Designing a minibinder for a ModE repressor domain protein

The target is the ModE molybdate transport repressor domain-containing protein from Marinilabiliaceae.

Target sequence: MEDKNFNLNGTITIYYNNKVLLDEVQYRLLNLVLTDGSLANALQELNLSRSKAMGLINRMNRLAPETVVDMGKKKDKTYLQVSDFGMKLLNSYAQKEFELYIFLKDGNRHLNASFHQNSRTARRIESISA

Starting binder sequence: MRHLFFMEFLSKEQKRELFKDIYERYKEALKEAKESGESEEAIKRLEELLELMQEVMEEIMAQ

The predicted pose of the binder on its target:
Amino acid sequence: MEDKNFNLNGTITIYYNNKVLLDEVQYRLLNLVLTDGSLANALQELNLSRSKAMGLINRMNRLAPETVVDMGKKKDKTYLQVSDFGMKLLNSYAQKEFELYIFLKDGNRHLNASFHQNSRTARRIESISA
Amino acid sequence: MRHLFFMEFLSKEQKRELFKDIYERYKEALKEAKESGESEEAIKRLEELLELMQEVMEEIMAQ
């Protein structure tokens, strides 16, 4: 396929009280914890040290209005469980990422159409931009 | 554009629920826009977004 197209891009970051609470890294981390109950796969998949991964979790719990990840012990092992609030946060993030994906896909269609040489309208739109 | 990372962890059923929740919200927004007298261009943009959502859903679910 010819790659002579503009490509709009972007990502969602969730702030709480003007501080970053969750972006792609925290989203992926929480989902891996949800599946595993531990950090093992998260460390490998995300190329994170255990210290960094626990730091991200502890920070989210400190900053958020409710605990995001509950921590417990089972047979002397620490296990992790995404809370109900954490589940709502994950669902909200996924919804906003999908909405952004649609917005960018629609925006890419319009942006590229405005520069298409087969249309006088596209040429005029191009000259008006900015 | 690589924004599908958020689908990575969703089952097909969860994907359907995500799409349905968003689609219904935008349908309600379209209804409200028509009732509040928003411009014809704004209404058309919402209709195009709803159509695009359906196209994207079909594409993702076909994978």

Every structure and binding outcome here comes from computation rather than experiment.

1. Where does the binder swap I22L land relative to the starting design, our first baseline? Result: on par, by prediction. In helix 2, I22 rests against the target's Q95, F98 and E99. Leucine keeps the latter two, and binder L18 now reaches target F98. A similarly sized hydrophobic side chain seems to serve as well, and the baseline stays.

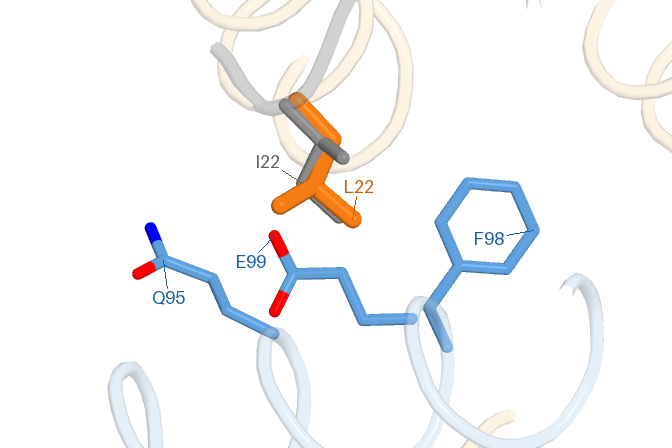
I22L beside target Q95, F98 and E99, with the old side chain gray, the new one orange and target residues blue. Dashes in these pictures mark polar contacts in a single prediction; the discussion ignores those that don't recur across predictions.

2. How does the F9S mutant fare against the baseline? Result: it is predicted to fare worse. The ring of F9, in helix 1, covers the target's Y27, R28, N31 and L32, while serine reaches only N31. A small polar side chain probably leaves too much of this patch bare, and the swap is dropped.

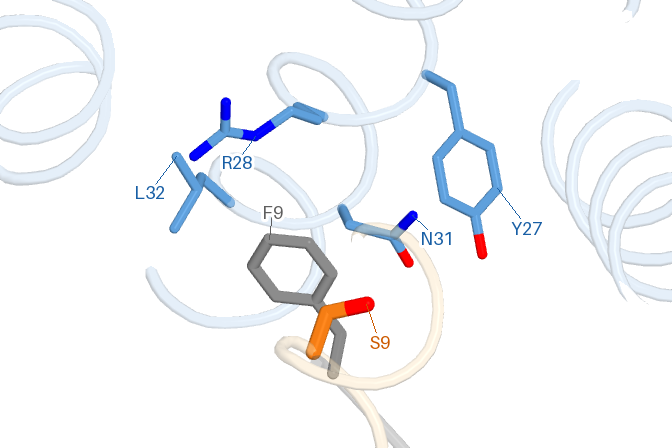
F9S with target Y27, R28, N31 and L32.

3. If F5S and E8Q are made together, is the predicted binder stronger or weaker? Result: neither, so the baseline stands. In helix 1, F5 lies against the target's E24, Y27, Y93 and E97; serine trades all that for a hydrogen bond to E24. Neutral Q8 gives up the salt bridge to target R28 and only grazes it. The new hydrogen bond may compensate, or the lost contacts may matter little.

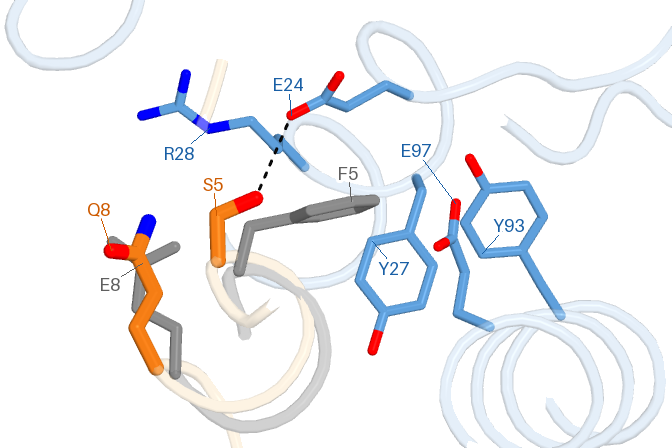
F5S and E8Q with target E24, Y27, R28, Y93 and E97.

4. Would F6Y with M53Q count as maturing the predicted affinity? Result: no, the pair erodes it sharply and is discarded. In helix 1, Y6 keeps most of the phenylalanine's contacts, losing target Y101 but adding a hydrogen bond to the backbone of target F98. In helix 3, M53 touches the target's F98 and I102, and glutamine keeps only I102. Both swaps bring polar groups to a greasy surface, a plausible cost that we cannot assign to either alone.

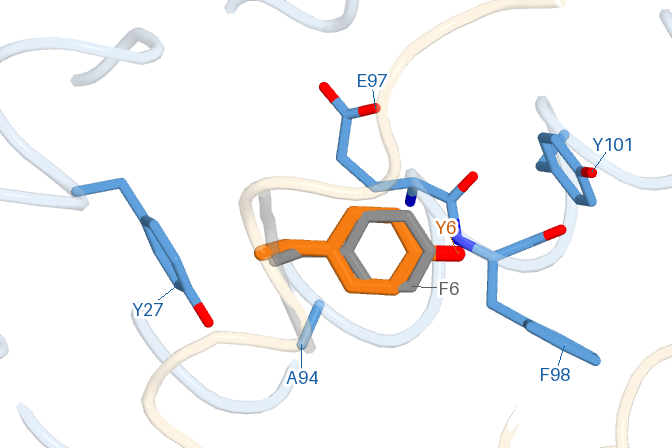
F6Y with target Y27, A94, E97, F98 and Y101.

5. Imagine a mutant differing from the baseline only by H3Y and F9I. How does its computed affinity compare? Result: it is lower, and neither swap is kept. Position 3, in the opening loop, goes from no lasting contact to brushing target N9. I9 retains only N31 of the target patch under F9, and binder F6 loses its backbone hydrogen bond to target Y27. The resemblance to F9S suggests that the missing ring matters, though F9I is not isolated.

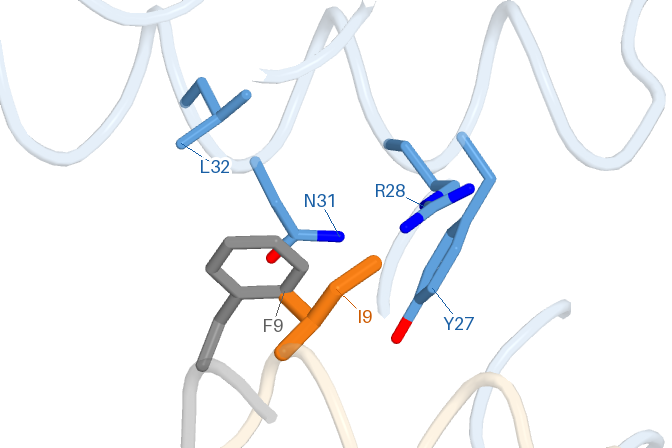
F9I with target Y27, R28, N31 and L32.

6. Does L18M reduce the predicted affinity? Result: no, it raises it, and this mutant becomes the baseline. Both side chains sit in helix 2 against the target's A94 and Q95. Elsewhere, binder M57 gains contact with target F98, while binder L52 leaves target I102. Flexible methionine may let the helices settle differently, but the contacts at position 18 do not explain the gain.

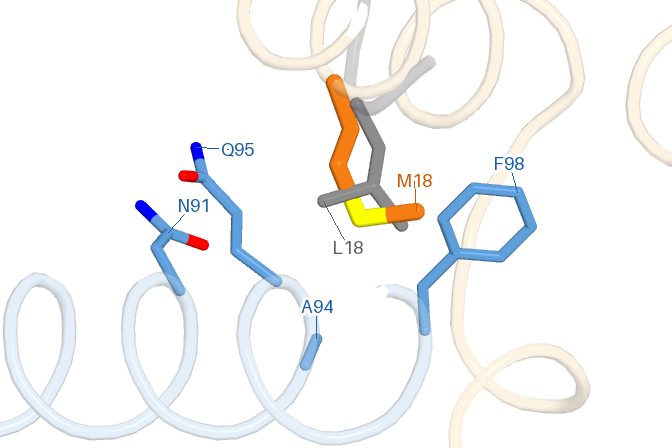
L18M with target N91, A94, Q95 and F98.

7. Where does M53I land relative to the new baseline? Result: below it in the prediction, so methionine stays. M53 now leans on target F98, whereas isoleucine meets target I102 instead. Binder R25 and Y26 lose their hydrogen bonds to the target's Q95 and E99, despite a new salt bridge from binder E59 to target K105. The shorter, branched side chain may shift how the helices sit around F98.

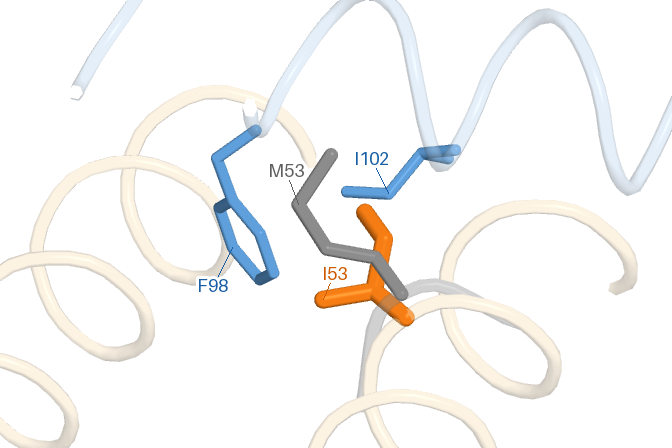
M53I with target F98 and I102.

8. How does I22T fare? Result: worse than the baseline, as modelled, and it is set aside. I22 touches the target's Q95 and F98; threonine touches F98 and E99. Binder R25 loses its hydrogen bond to target Q95, and binder V56 parts from target F98. Since leucine was tolerated, the likely problem is threonine's smaller size and polarity beside an aromatic ring.

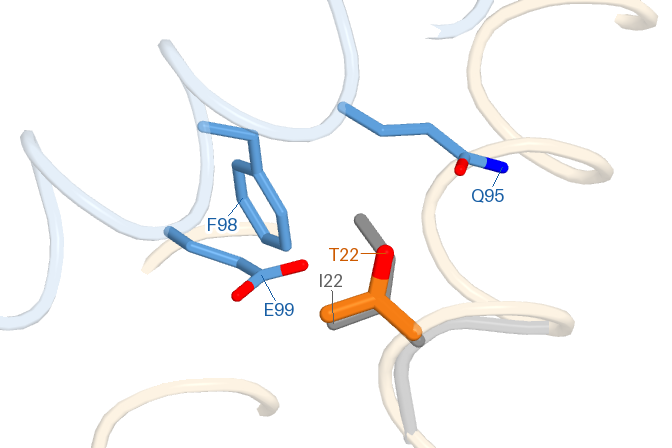
I22T with target Q95, F98 and E99.

9. If F9W is made, do we expect a stronger or weaker binder? Result: a comparable one, so F9 remains. Tryptophan still covers the target's Y27, N31 and L32, though it lets go of R28. This patch appears to accept either aromatic ring without rewarding the larger one.

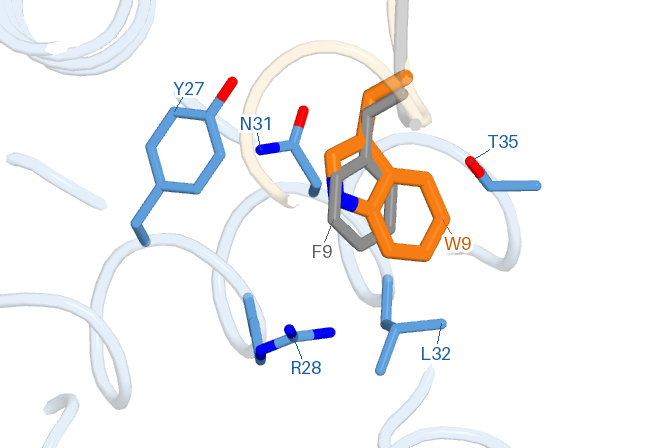
F9W with target Y27, R28, N31, L32 and T35.

10. Would F9W together with I22T mature the predicted affinity? Result: no, it erodes it, and the baseline holds. W9 covers the same target residues as F9. T22 makes a hydrogen bond to target Q95, but the links from binder R25 to target Q95 and binder V56 to target F98 vanish again. The two single mutants point to I22T as the cause, and its new hydrogen bond does not appear to repay the loss.

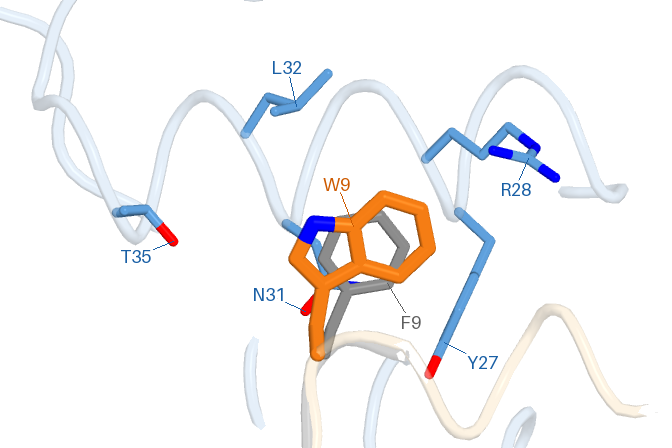
F9W, from the double mutant, with target Y27, R28, N31, L32 and T35.

11. Suppose the only change is M1Q. How does the modelled affinity compare? Result: it is roughly unchanged, and the swap is not adopted. At the tip of the opening loop, M1 only skims the target's Y101 and K105, and glutamine finds no consistent partner. Such a loose end probably contributes little.

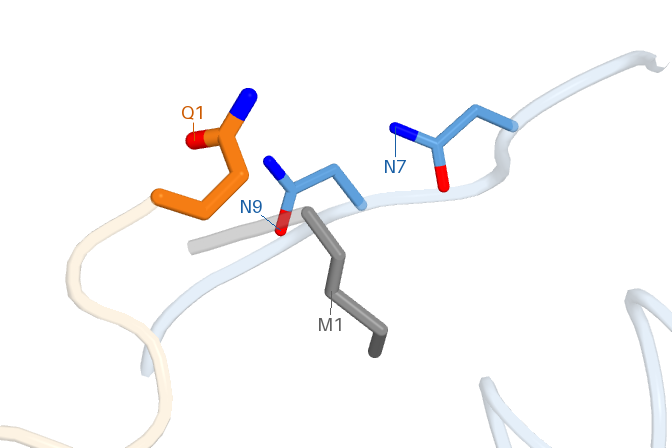
M1Q, with the old binder laid onto the new pose, and target N7 and N9.

12. Do F5Y and R45H reduce the predicted affinity? Result: no, they leave it about as it is, and the baseline is retained. Y5 leaves the target's E24, Y27, Y93 and E97 for R28. In helix 3, R45 only brushes target H110, while histidine forms a hydrogen bond to target D106. Binder L52 regains target I102 as binder M53 loses target F98, so gains and losses may cancel.

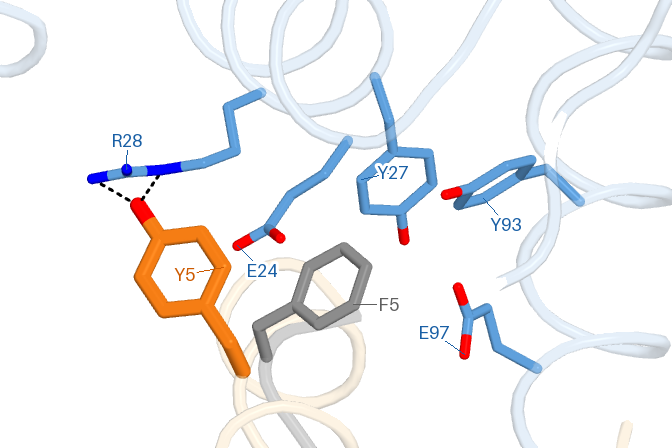
F5Y with target E24, Y27, R28, Y93 and E97.

13. Where does Y26L land? Result: far below the baseline in the prediction, and it is rejected. Y26, in helix 2, both rests against target E99 and forms a hydrogen bond with it. Leucine, shorter and without a hydroxyl, does neither, and neighbouring binder R25 loses its bond to target Q95. Tyrosine seems to secure this stretch of the helix.

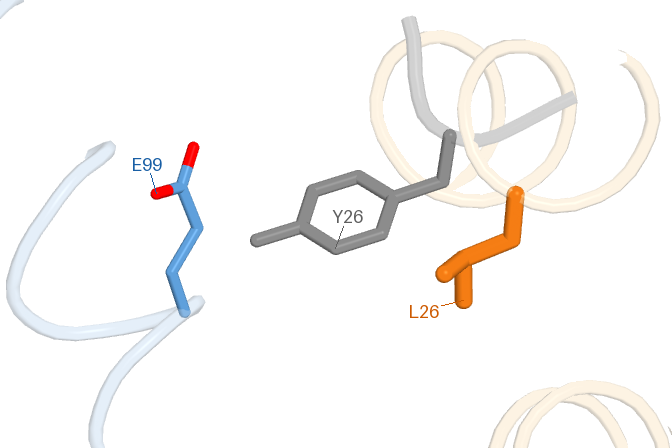
Y26L with target E99.

14. How does F5Y with L10M fare? Result: it is predicted to fare better, and both swaps enter the baseline. Y5 keeps the target's E24, Y27 and E97 and exchanges Y93 for R28. Binder Y5 and F6 both gain backbone hydrogen bonds to target E97, while F6 leaves target Y27. In the loop after helix 1, L10 has no regular partner and M10 lightly touches target A94. Helix 1 appears to reseat toward E97, but neither swap is tested alone, and F5Y brought no gain alongside R45H.

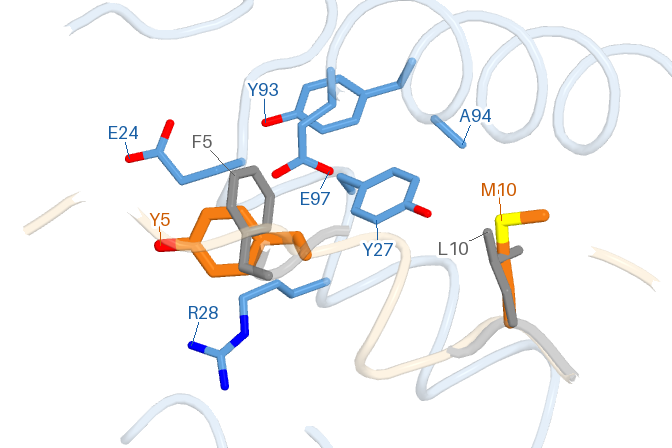
F5Y and L10M with target E24, Y27, R28, Y93, A94 and E97.

15. If Y26T is made, is the modelled binder stronger or weaker? Result: much weaker, so Y26 stays. Threonine loses both the hydrogen bond and the close contact with target E99, and contacts around helix 1 rearrange too. It has a hydroxyl, but presumably on too short a side chain. Together with Y26L, this suggests that tyrosine's reach matters.

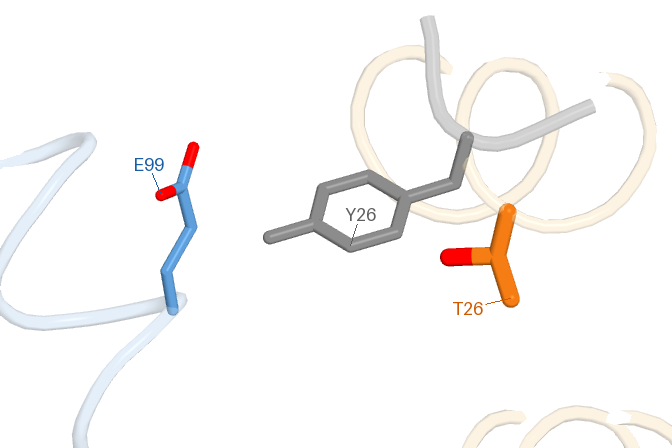
Y26T with target E99.

16. Would F6Y with I60D mature the predicted affinity? Result: no, it falls steeply, and neither is carried forward. Y6 keeps the target's A94 and F98 and the backbone bond to E97, but no longer nestles against E97. In helix 3, I60 touches target F98; aspartate does not, and binder M57 loses that ring too. A charge is probably unwelcome in this hydrophobic cluster, although F6Y may share the blame.

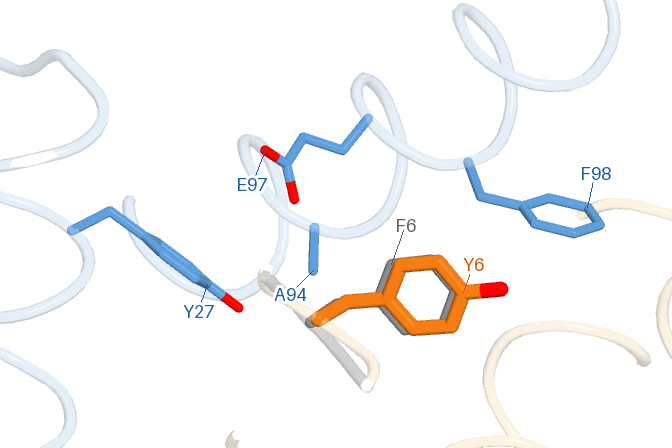
F6Y with target Y27, A94, E97 and F98.

17. Picture the baseline with F9I and I22T. How does its computed affinity compare? Result: it is far lower, and the pair is dropped. I9 keeps the target's R28 and N31 but loses Y27 and L32. T22 again moves from target Q95 toward E99, and binder R25 loses its bond to Q95. Both swaps appeared in earlier setbacks, so their costs may be adding up.

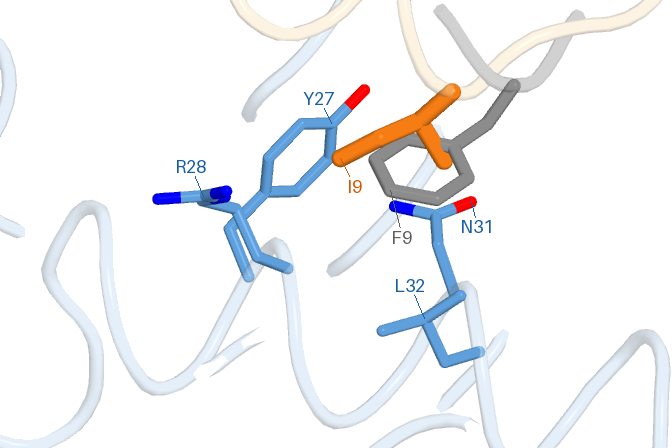
F9I with target Y27, R28, N31 and L32.

18. Does H3G reduce the predicted affinity? Result: yes, so histidine is kept. H3 makes only a glancing contact with target E97, and glycine makes none. Binder L4 also leaves E97, and binder Y5 loses its backbone bond there, although other bonds to E97 form from binder R2 and Y5. Glycine may loosen the loop leading into helix 1; the small direct contact hardly explains the drop.

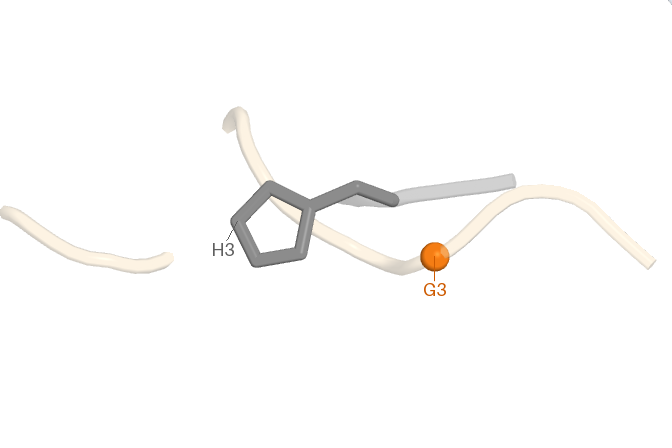
H3G, with no target residue close enough to be drawn.

19. Where does L4Y with F6W land? Result: far below the baseline by prediction, and both are discarded. In the opening loop, L4 touches the target's E97 and Y101, while tyrosine keeps only Y101. W6 preserves the contacts of F6, yet binder E8 loses its salt bridge to target R28, and binder F9 leaves target Y27. The added bulk may displace helix 1, though we cannot say which swap is responsible.

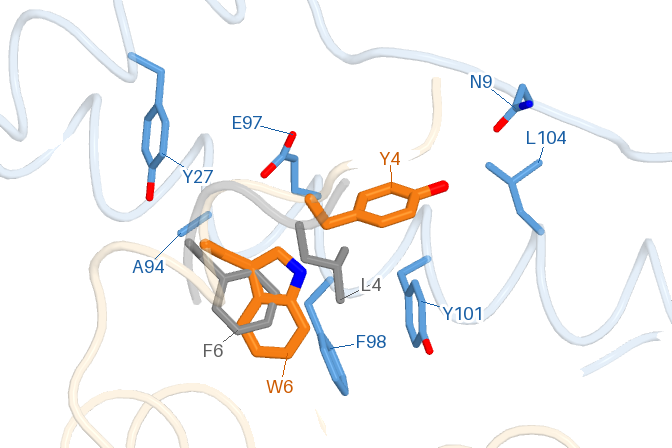
L4Y and F6W with target N9, Y27, A94, E97, F98, Y101 and L104.

The best design overall is mutant 14, which carries L18M, F5Y and L10M. It has a confidently modelled interface and is predicted to bind far better than the start.

Final binder sequence: MRHLYFMEFMSKEQKREMFKDIYERYKEALKEAKESGESEEAIKRLEELLELMQEVMEEIMAQ

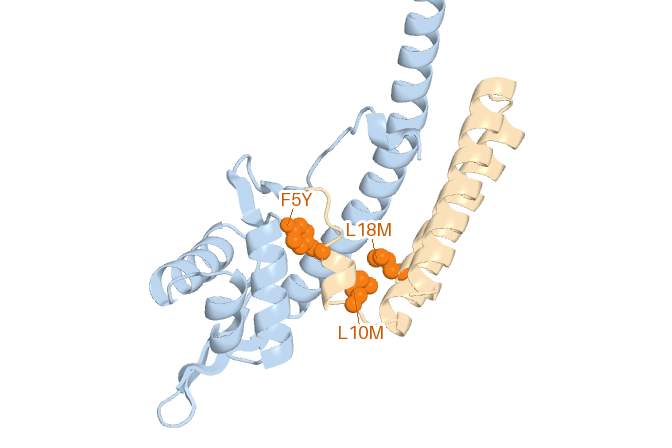
The whole final complex, with the target pale blue, the binder pale orange and the side chains that differ from the start as orange spheres.

What, then, does this target want? The predictions favor a hydrophobic cluster around its F98, supplied by binder F6, F19, I22, M53, V56, M57 and I60. Position 22 accepts isoleucine or leucine, and position 53 prefers methionine to isoleucine. Every mutant that puts a polar or charged side chain in this cluster scores lower, as does every one that replaces F6, though F6 is never changed alone.

Beside the cluster, the predictions favor tyrosine at binder position 26, reaching target E99, with binder R25 bonding to the target's Q95 and E99. They favor an aromatic ring at position 9, over the target's Y27, R28, N31 and L32, and methionine at position 18, against its A94 and Q95. Binder Y5 and M10 are favored as a pair, while position 1 appears tolerant. The changes to avoid are shortening Y26, removing the ring at 9, placing threonine at 22 or glycine at 3, and enlarging positions 4 and 6 together.